# A nanobody against the toxin RelE, mutant by mutant

The starting design is a nanobody modelled against the strands and neighbouring loops of RelE, an addiction module toxin from Methanobrevibacter.

Target sequence: MKKYKIQIIRKYKNYLDDLKKSNLSLQNQLCDKIKEIQKNPYKSKFKTIKNTDGCRRARSGDYRIIYFVERETIFITKIDLRKNIYKSNSNVKNFNNNIT

Starting design: QVQLVESGGGMVQPGGSLRLSCAASGFTISNRIMSWVRRAPGKGPEWVSYIVGARNNILYADSVKGRFTISRDNAKNTLYLQMNSLKPEDTALYYCARVNAYGGGRLYWGQGTQVTVSS

Co-folded model of the target and the binder:
């Protein structure tokens, strides 16, 4: 079984590492979703995000994981609460509502 | 109609610096997946950096972290790569690319600019 390589922005890698100590249940939840993405990043439930050049989202509880695929690598660009993702990008809404 | 034109390559000694530029036309780079990719002699393409979305989420290959900085100037529609502490292994043809990640990723490339690091 071929697996994609995972690359993740340092801020979100550090967040996941910190969760080992502060909230192991959430850490396991998010890492399990990342493993699911790694096995098949093109599952139909992992929807493309409009106007992002093919970025995709996966939902894990109240969290959203944003990523794109290039060749054999999955690039995870954001892990955040679903509503907070949109709050942090509110000033770019008029350009295309892109999340990544 | 889409064009990417790289510039700023050249010869430099180890430890030196170069700044690559990529002028884009036919599209607006400001919220796109943009990339620098390099091809060393006798090797396949190797991604160097990505800058993603309107918030400029940035990734670097491990081999260049701490030495290279990607940026873009939306007003000039231009992508940059600042390369510091250059090593002989950075010698390559450097391409600016736009990534279309629908269906597994497709790169739209410029013609490249040569970087040669040698004493």

All structures and binding effects here are computed, not measured. Numbering is sequential along each chain, and residues are the nanobody's unless marked as the target's.

R32, I33, R98, A101 and Y102 gather around target D53, while W47, Y50, V52 and L59 cover the strands bearing target F68 and F75.

## Y50F and R55S

Y50 rests on target F68 and F75, and R55 lies near the similarly charged target K78. Would Y50F with R55S be expected to hold the target more firmly?

No, about as firmly, by prediction, so the starting design stays. F50 keeps both aromatic partners, and S55 only grazes the target's tail.

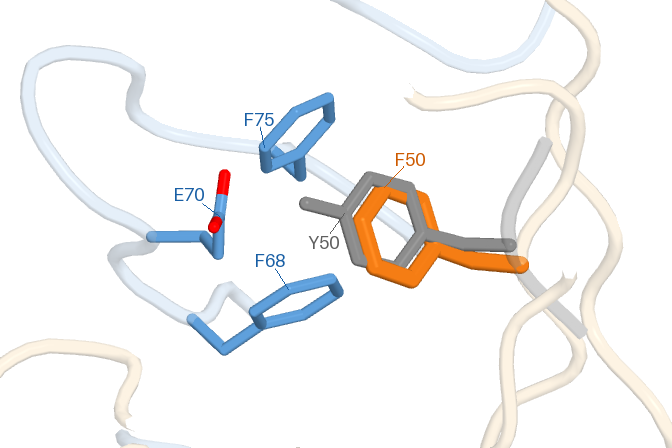
Y50F beside target F68, E70 and F75, with the old side chain gray, the new one orange and the target's residues blue. Only one of the repeated predictions is pictured each time, with dashes for its possible hydrogen bonds; the text counts only contacts that most of the models share.

## N57A and L107T

N57 lies against target I9 and T77, while L107 brushes target E70. Is weaker binding predicted for N57A with L107T?

No, far better binding is predicted, and this becomes the best design so far. Both new residues touch lightly, and V99 gains contact with target E70. Alanine may fit a cramped spot better, but neither mutation is tested alone.

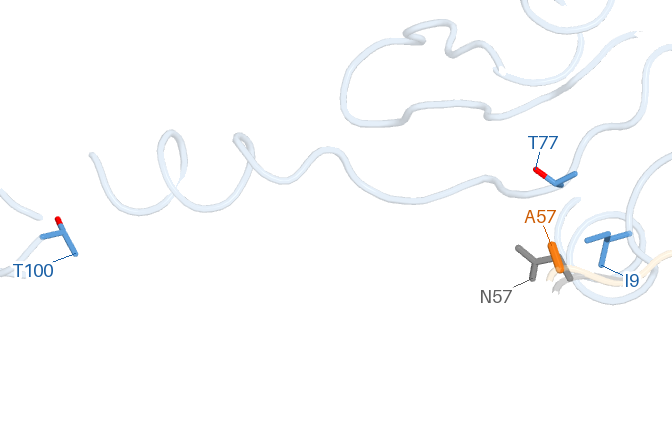
N57A beside target I9, T77 and T100.

## Y50P and A101L

Y50 now also hydrogen-bonds to target E70. A101 sits on target G54 and F68, sharing a backbone hydrogen bond with target D53. Which way would Y50P with A101L move binding?

Sharply downward, the prediction says, and the mutant cannot be placed reliably. Proline may distort its strand, and leucine may be too bulky.

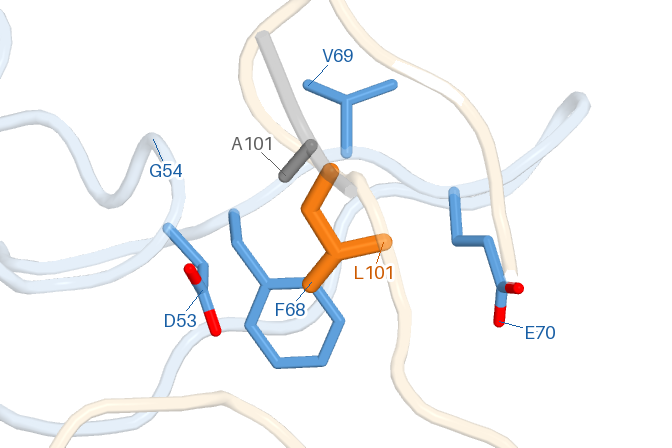
A101L laid onto the earlier pose, near target D53, G54 and F68.

## A101K and Y102R

A101 and Y102 both touch target D53 and G54, and Y102 reaches target T48. Does A101K with Y102R enhance modelled binding?

No, predicted binding falls greatly. K101 forms a salt bridge with target E70 but leaves target F68, and R102 makes only a backbone hydrogen bond. Charge pairing apparently cannot replace the lost packing.

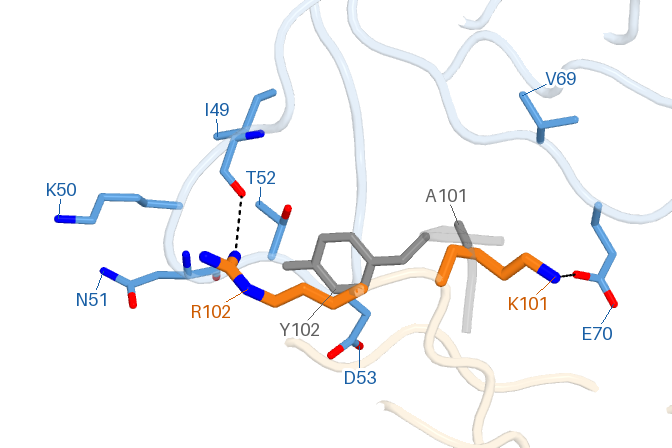
A101K and Y102R near target T52, D53 and E70.

## R55F

R55 still faces the positive charge of target K78. Is R55F predicted to leave the target more firmly bound?

Yes, more firmly in the model, and the mutation is kept. F55 settles against target I49, T52, C55 and I66, and A54 now meets target T52. Filling this largely hydrophobic patch probably matters more than shedding the charge, since the mutant carrying R55S gains nothing.

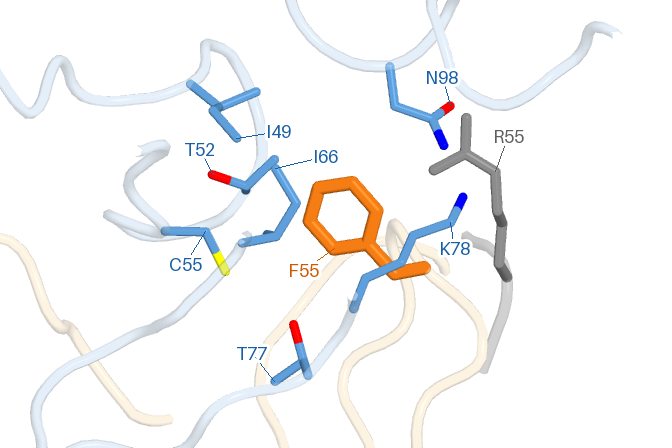
R55F among target I49, T52, C55, I66 and K78.

## R32H and A101Y

R32 forms a salt bridge with target D53, and A101 nestles against target G54 and F68. Should one expect R32H with A101Y to bind less well?

Yes, much weaker binding is predicted, with no dependable pose. Losing the charge, crowding position 101, or both could be responsible.

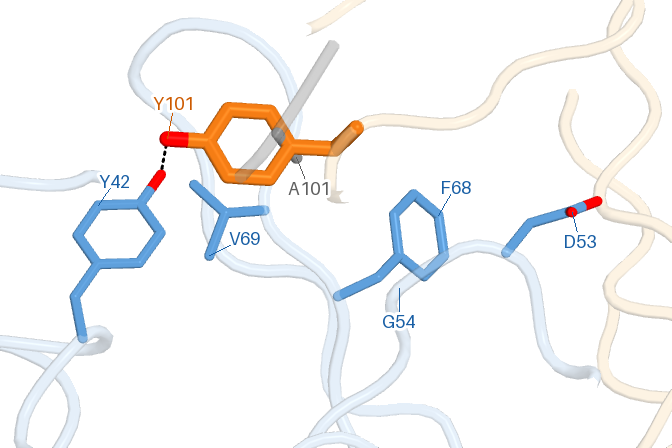
A101Y near target Y42, D53, G54 and F68.

## A54G

A54 leans on target T52. If the best design so far acquires A54G, where does binding go?

Downward, by prediction. G54 has no lasting contact with the target, suggesting that the methyl group supplies useful packing or steadies its loop.

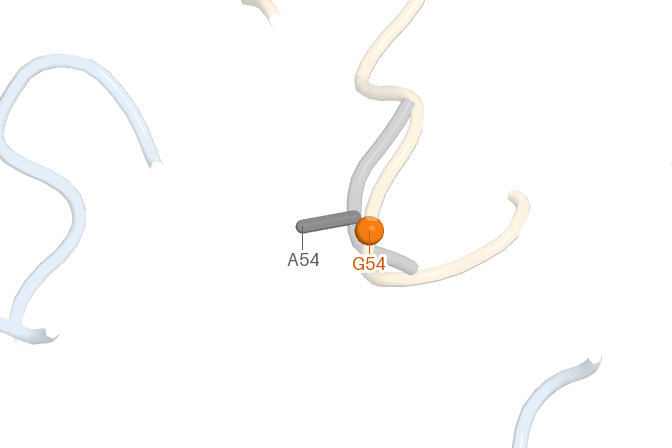
A54G, with the old binder laid onto the new pose and no target residue close enough to draw.

## L59S and A101T

L59 covers target I9 and F75, and A101 meets target G54 and F68. Does L59S with A101T strengthen predicted binding?

No, computed binding is far weaker. T101 keeps its neighbours, but S59 only skims target I9. Lost hydrophobic cover is a plausible cause, and threonine's branching may add strain.

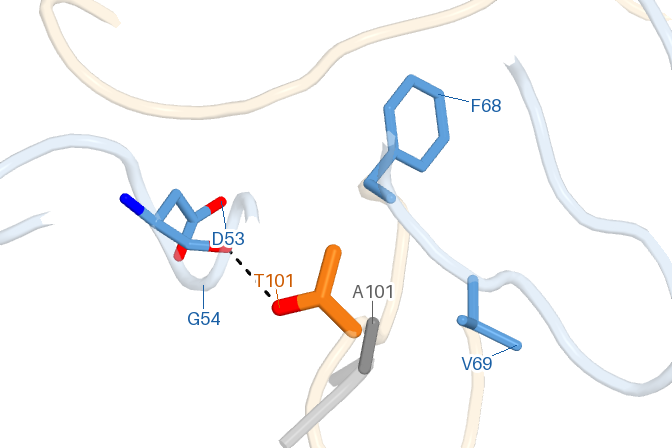
A101T beside target D53, G54 and F68.

## R32L and Y50E

R32 pairs with target D53, while Y50 lies across target F68, E70 and F75. Could R32L with Y50E tighten the modelled hold?

No, the predicted hold is far looser, and no trustworthy pose emerges. Leucine cannot form the salt bridge, and glutamate would probably repel target E70.

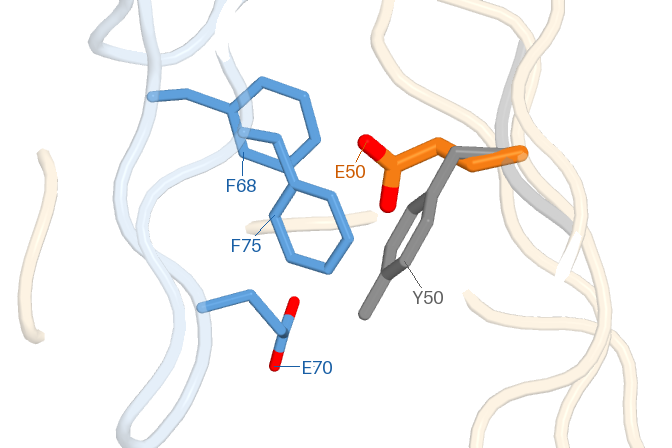
Y50E laid onto the earlier pose, near target F68, E70 and F75.

## F55R and Y102F

F55 occupies the patch around target I49 and I66, and Y102 touches target T48, D53 and G54. Would poorer binding be expected from F55R with Y102F?

Yes, poorer binding is predicted. F102 retains the tyrosine's contacts, whereas R55 trades its patch for the like charge of target K78. Undoing R55F is the likelier cause.

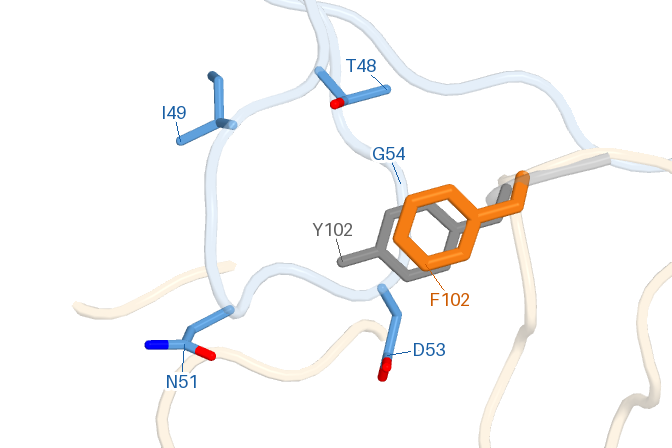
Y102F beside target T48, D53 and G54.

## R32H and A57G

R32 bridges to target D53, and A57 rests on target T77. In which direction would R32H with A57G take binding?

Far downward, as modelled. H32 hydrogen-bonds to target D53, but the salt bridges from positions 32 and 98 both vanish, and G57 leaves target T77. Either loss may contribute.

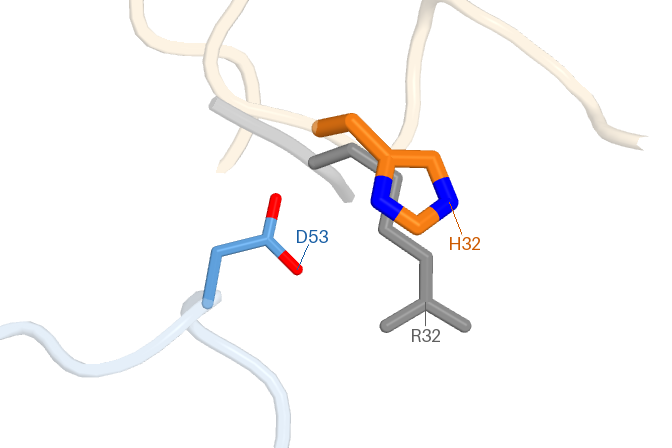
R32H beside target D53.

## Y50W and V99N

Y50 and V99 both touch target E70, with Y50 also on target F68 and F75. Does Y50W with V99N improve computed binding?

No, predicted binding drops steeply. The pose is too uncertain to explain why, though the larger ring may crowd this shared site.

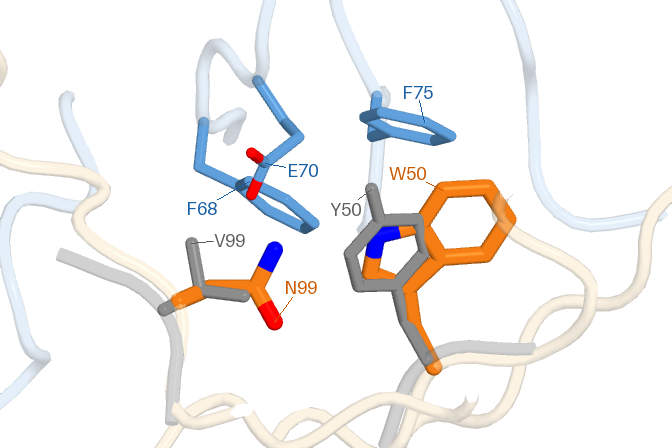
Y50W and V99N laid onto the earlier pose, near target F68, E70 and F75.

## G103R and T107S

G103 scarcely reaches target Y42, and T107 has no consistent partner. Would G103R with T107S be expected to grip the target more firmly?

Yes, a firmer grip is predicted, and both mutations are carried forward. R103 lies against target Y42, while S107 just brushes target E70. Arginine often pairs well with aromatic rings, which may explain the gain, although its effect is not isolated.

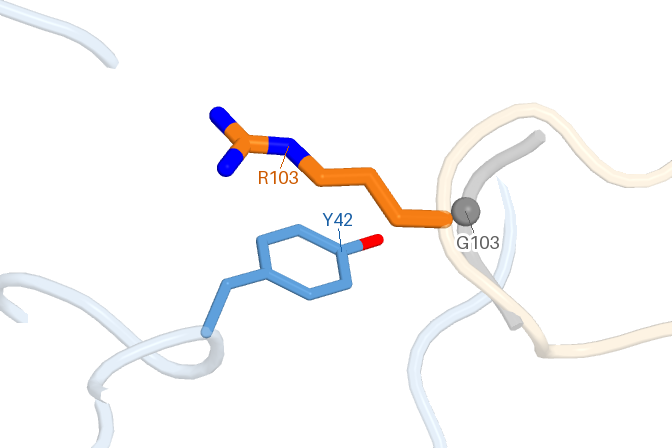
G103R beside target Y42.

## Y50W and F55V

Y50 contacts target F68, E70 and F75, and F55 spans target I49, T52, C55, I66 and K78. Is Y50W with F55V predicted to bind less well?

Yes, predicted binding is weaker. W50 keeps both aromatic partners and the hydrogen bond to target E70, but V55 reaches only target I66 and K78. Valine seems too short for the patch.

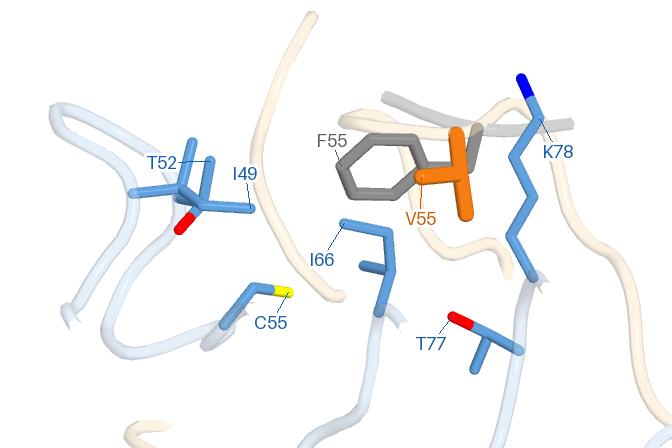
F55V among target I49, T52, C55, I66 and K78.

## V52A and A101P

V52 and A101 both touch target F68, and A101's backbone bonds to target D53. How would binding shift under V52A with A101P?

Steeply downward, by computation. Both positions largely let go of target F68, and the backbone bond disappears, probably because proline has no amide hydrogen to donate.

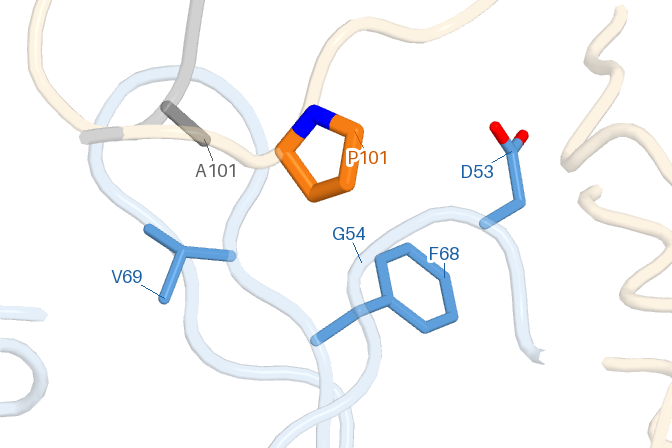
A101P beside target D53, G54 and F68.

## N100D and Y102D

N100 grazes target D53, and Y102 covers target T48, D53 and G54. Does N100D with Y102D enhance modelled binding?

No, it reduces predicted binding. D102 touches only target G54, and R98 loses its salt bridge. Two added negative charges are probably unwelcome beside target D53.

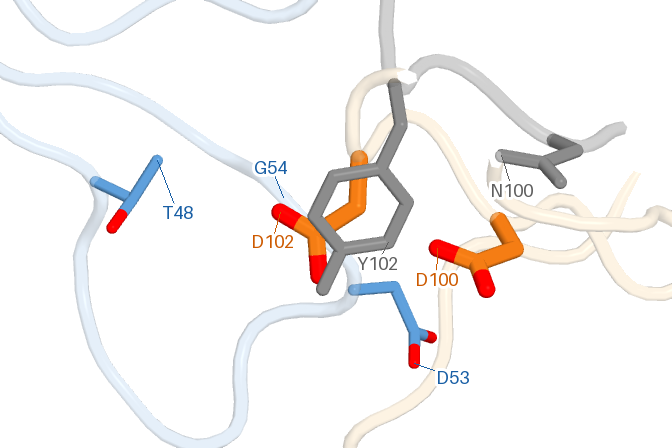
Y102D and N100D near target T48, D53 and G54.

## A101G and S107D

A101 tucks against target G54 and F68, and S107 lightly meets target E70. Is A101G with S107D expected to hold the target more firmly?

No, far less firmly, the model predicts. G101 keeps the backbone bond but loses the packing, and D107 finds no stable contact. The missing methyl group and repulsion from target E70 could both matter.

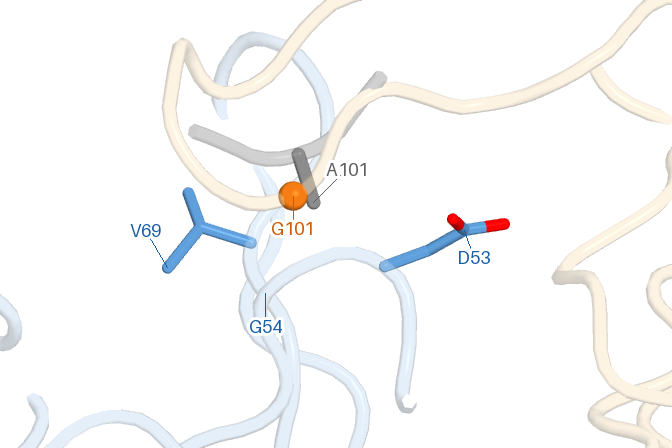
A101G near target D53, G54 and V69, with the old binder laid onto the new pose.

## What does this target want from a binder?

The best design overall carries R55F, N57A, G103R and L107S (by way of L107T). It is predicted to bind far better than the start, through a confidently modelled interface.

Final design: QVQLVESGGGMVQPGGSLRLSCAASGFTISNRIMSWVRRAPGKGPEWVSYIVGAFNAILYADSVKGRFTISRDNAKNTLYLQMNSLKPEDTALYYCARVNAYRGGRSYWGQGTQVTVSS

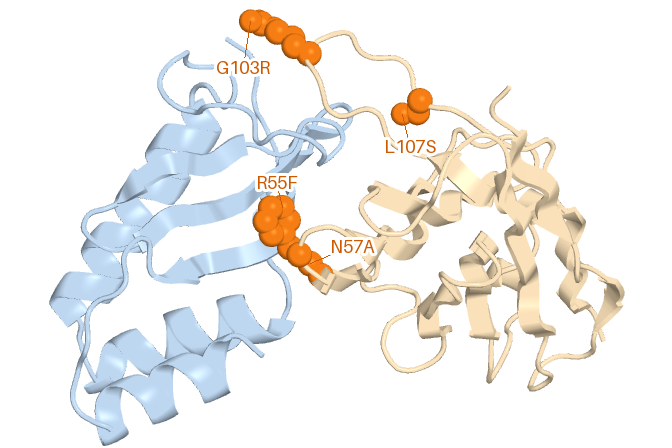
The final complex, with the target pale blue, the binder pale orange and side chains that differ from the start as orange spheres.

The predictions favor arginines at 32 and 98 around target D53, supported by I33 and an aromatic ring at 102. They favor alanine at 101, which offers both a backbone hydrogen bond and compact packing. Every mutant replacing it fares far worse, though each carries a second mutation.

On the target's hydrophobic surfaces, the clearest preferences are phenylalanine at 55 and alanine over glycine at 54, each tested alone. W47, Y50, V52 and L59 cover target F68 and F75. Paired mutations also support a small alanine at 57 and an arginine at 103 against target Y42.

The predictions argue against acidic residues near target D53 or E70, prolines at 50 or 101, and trimming the side chains that cover hydrophobic patches.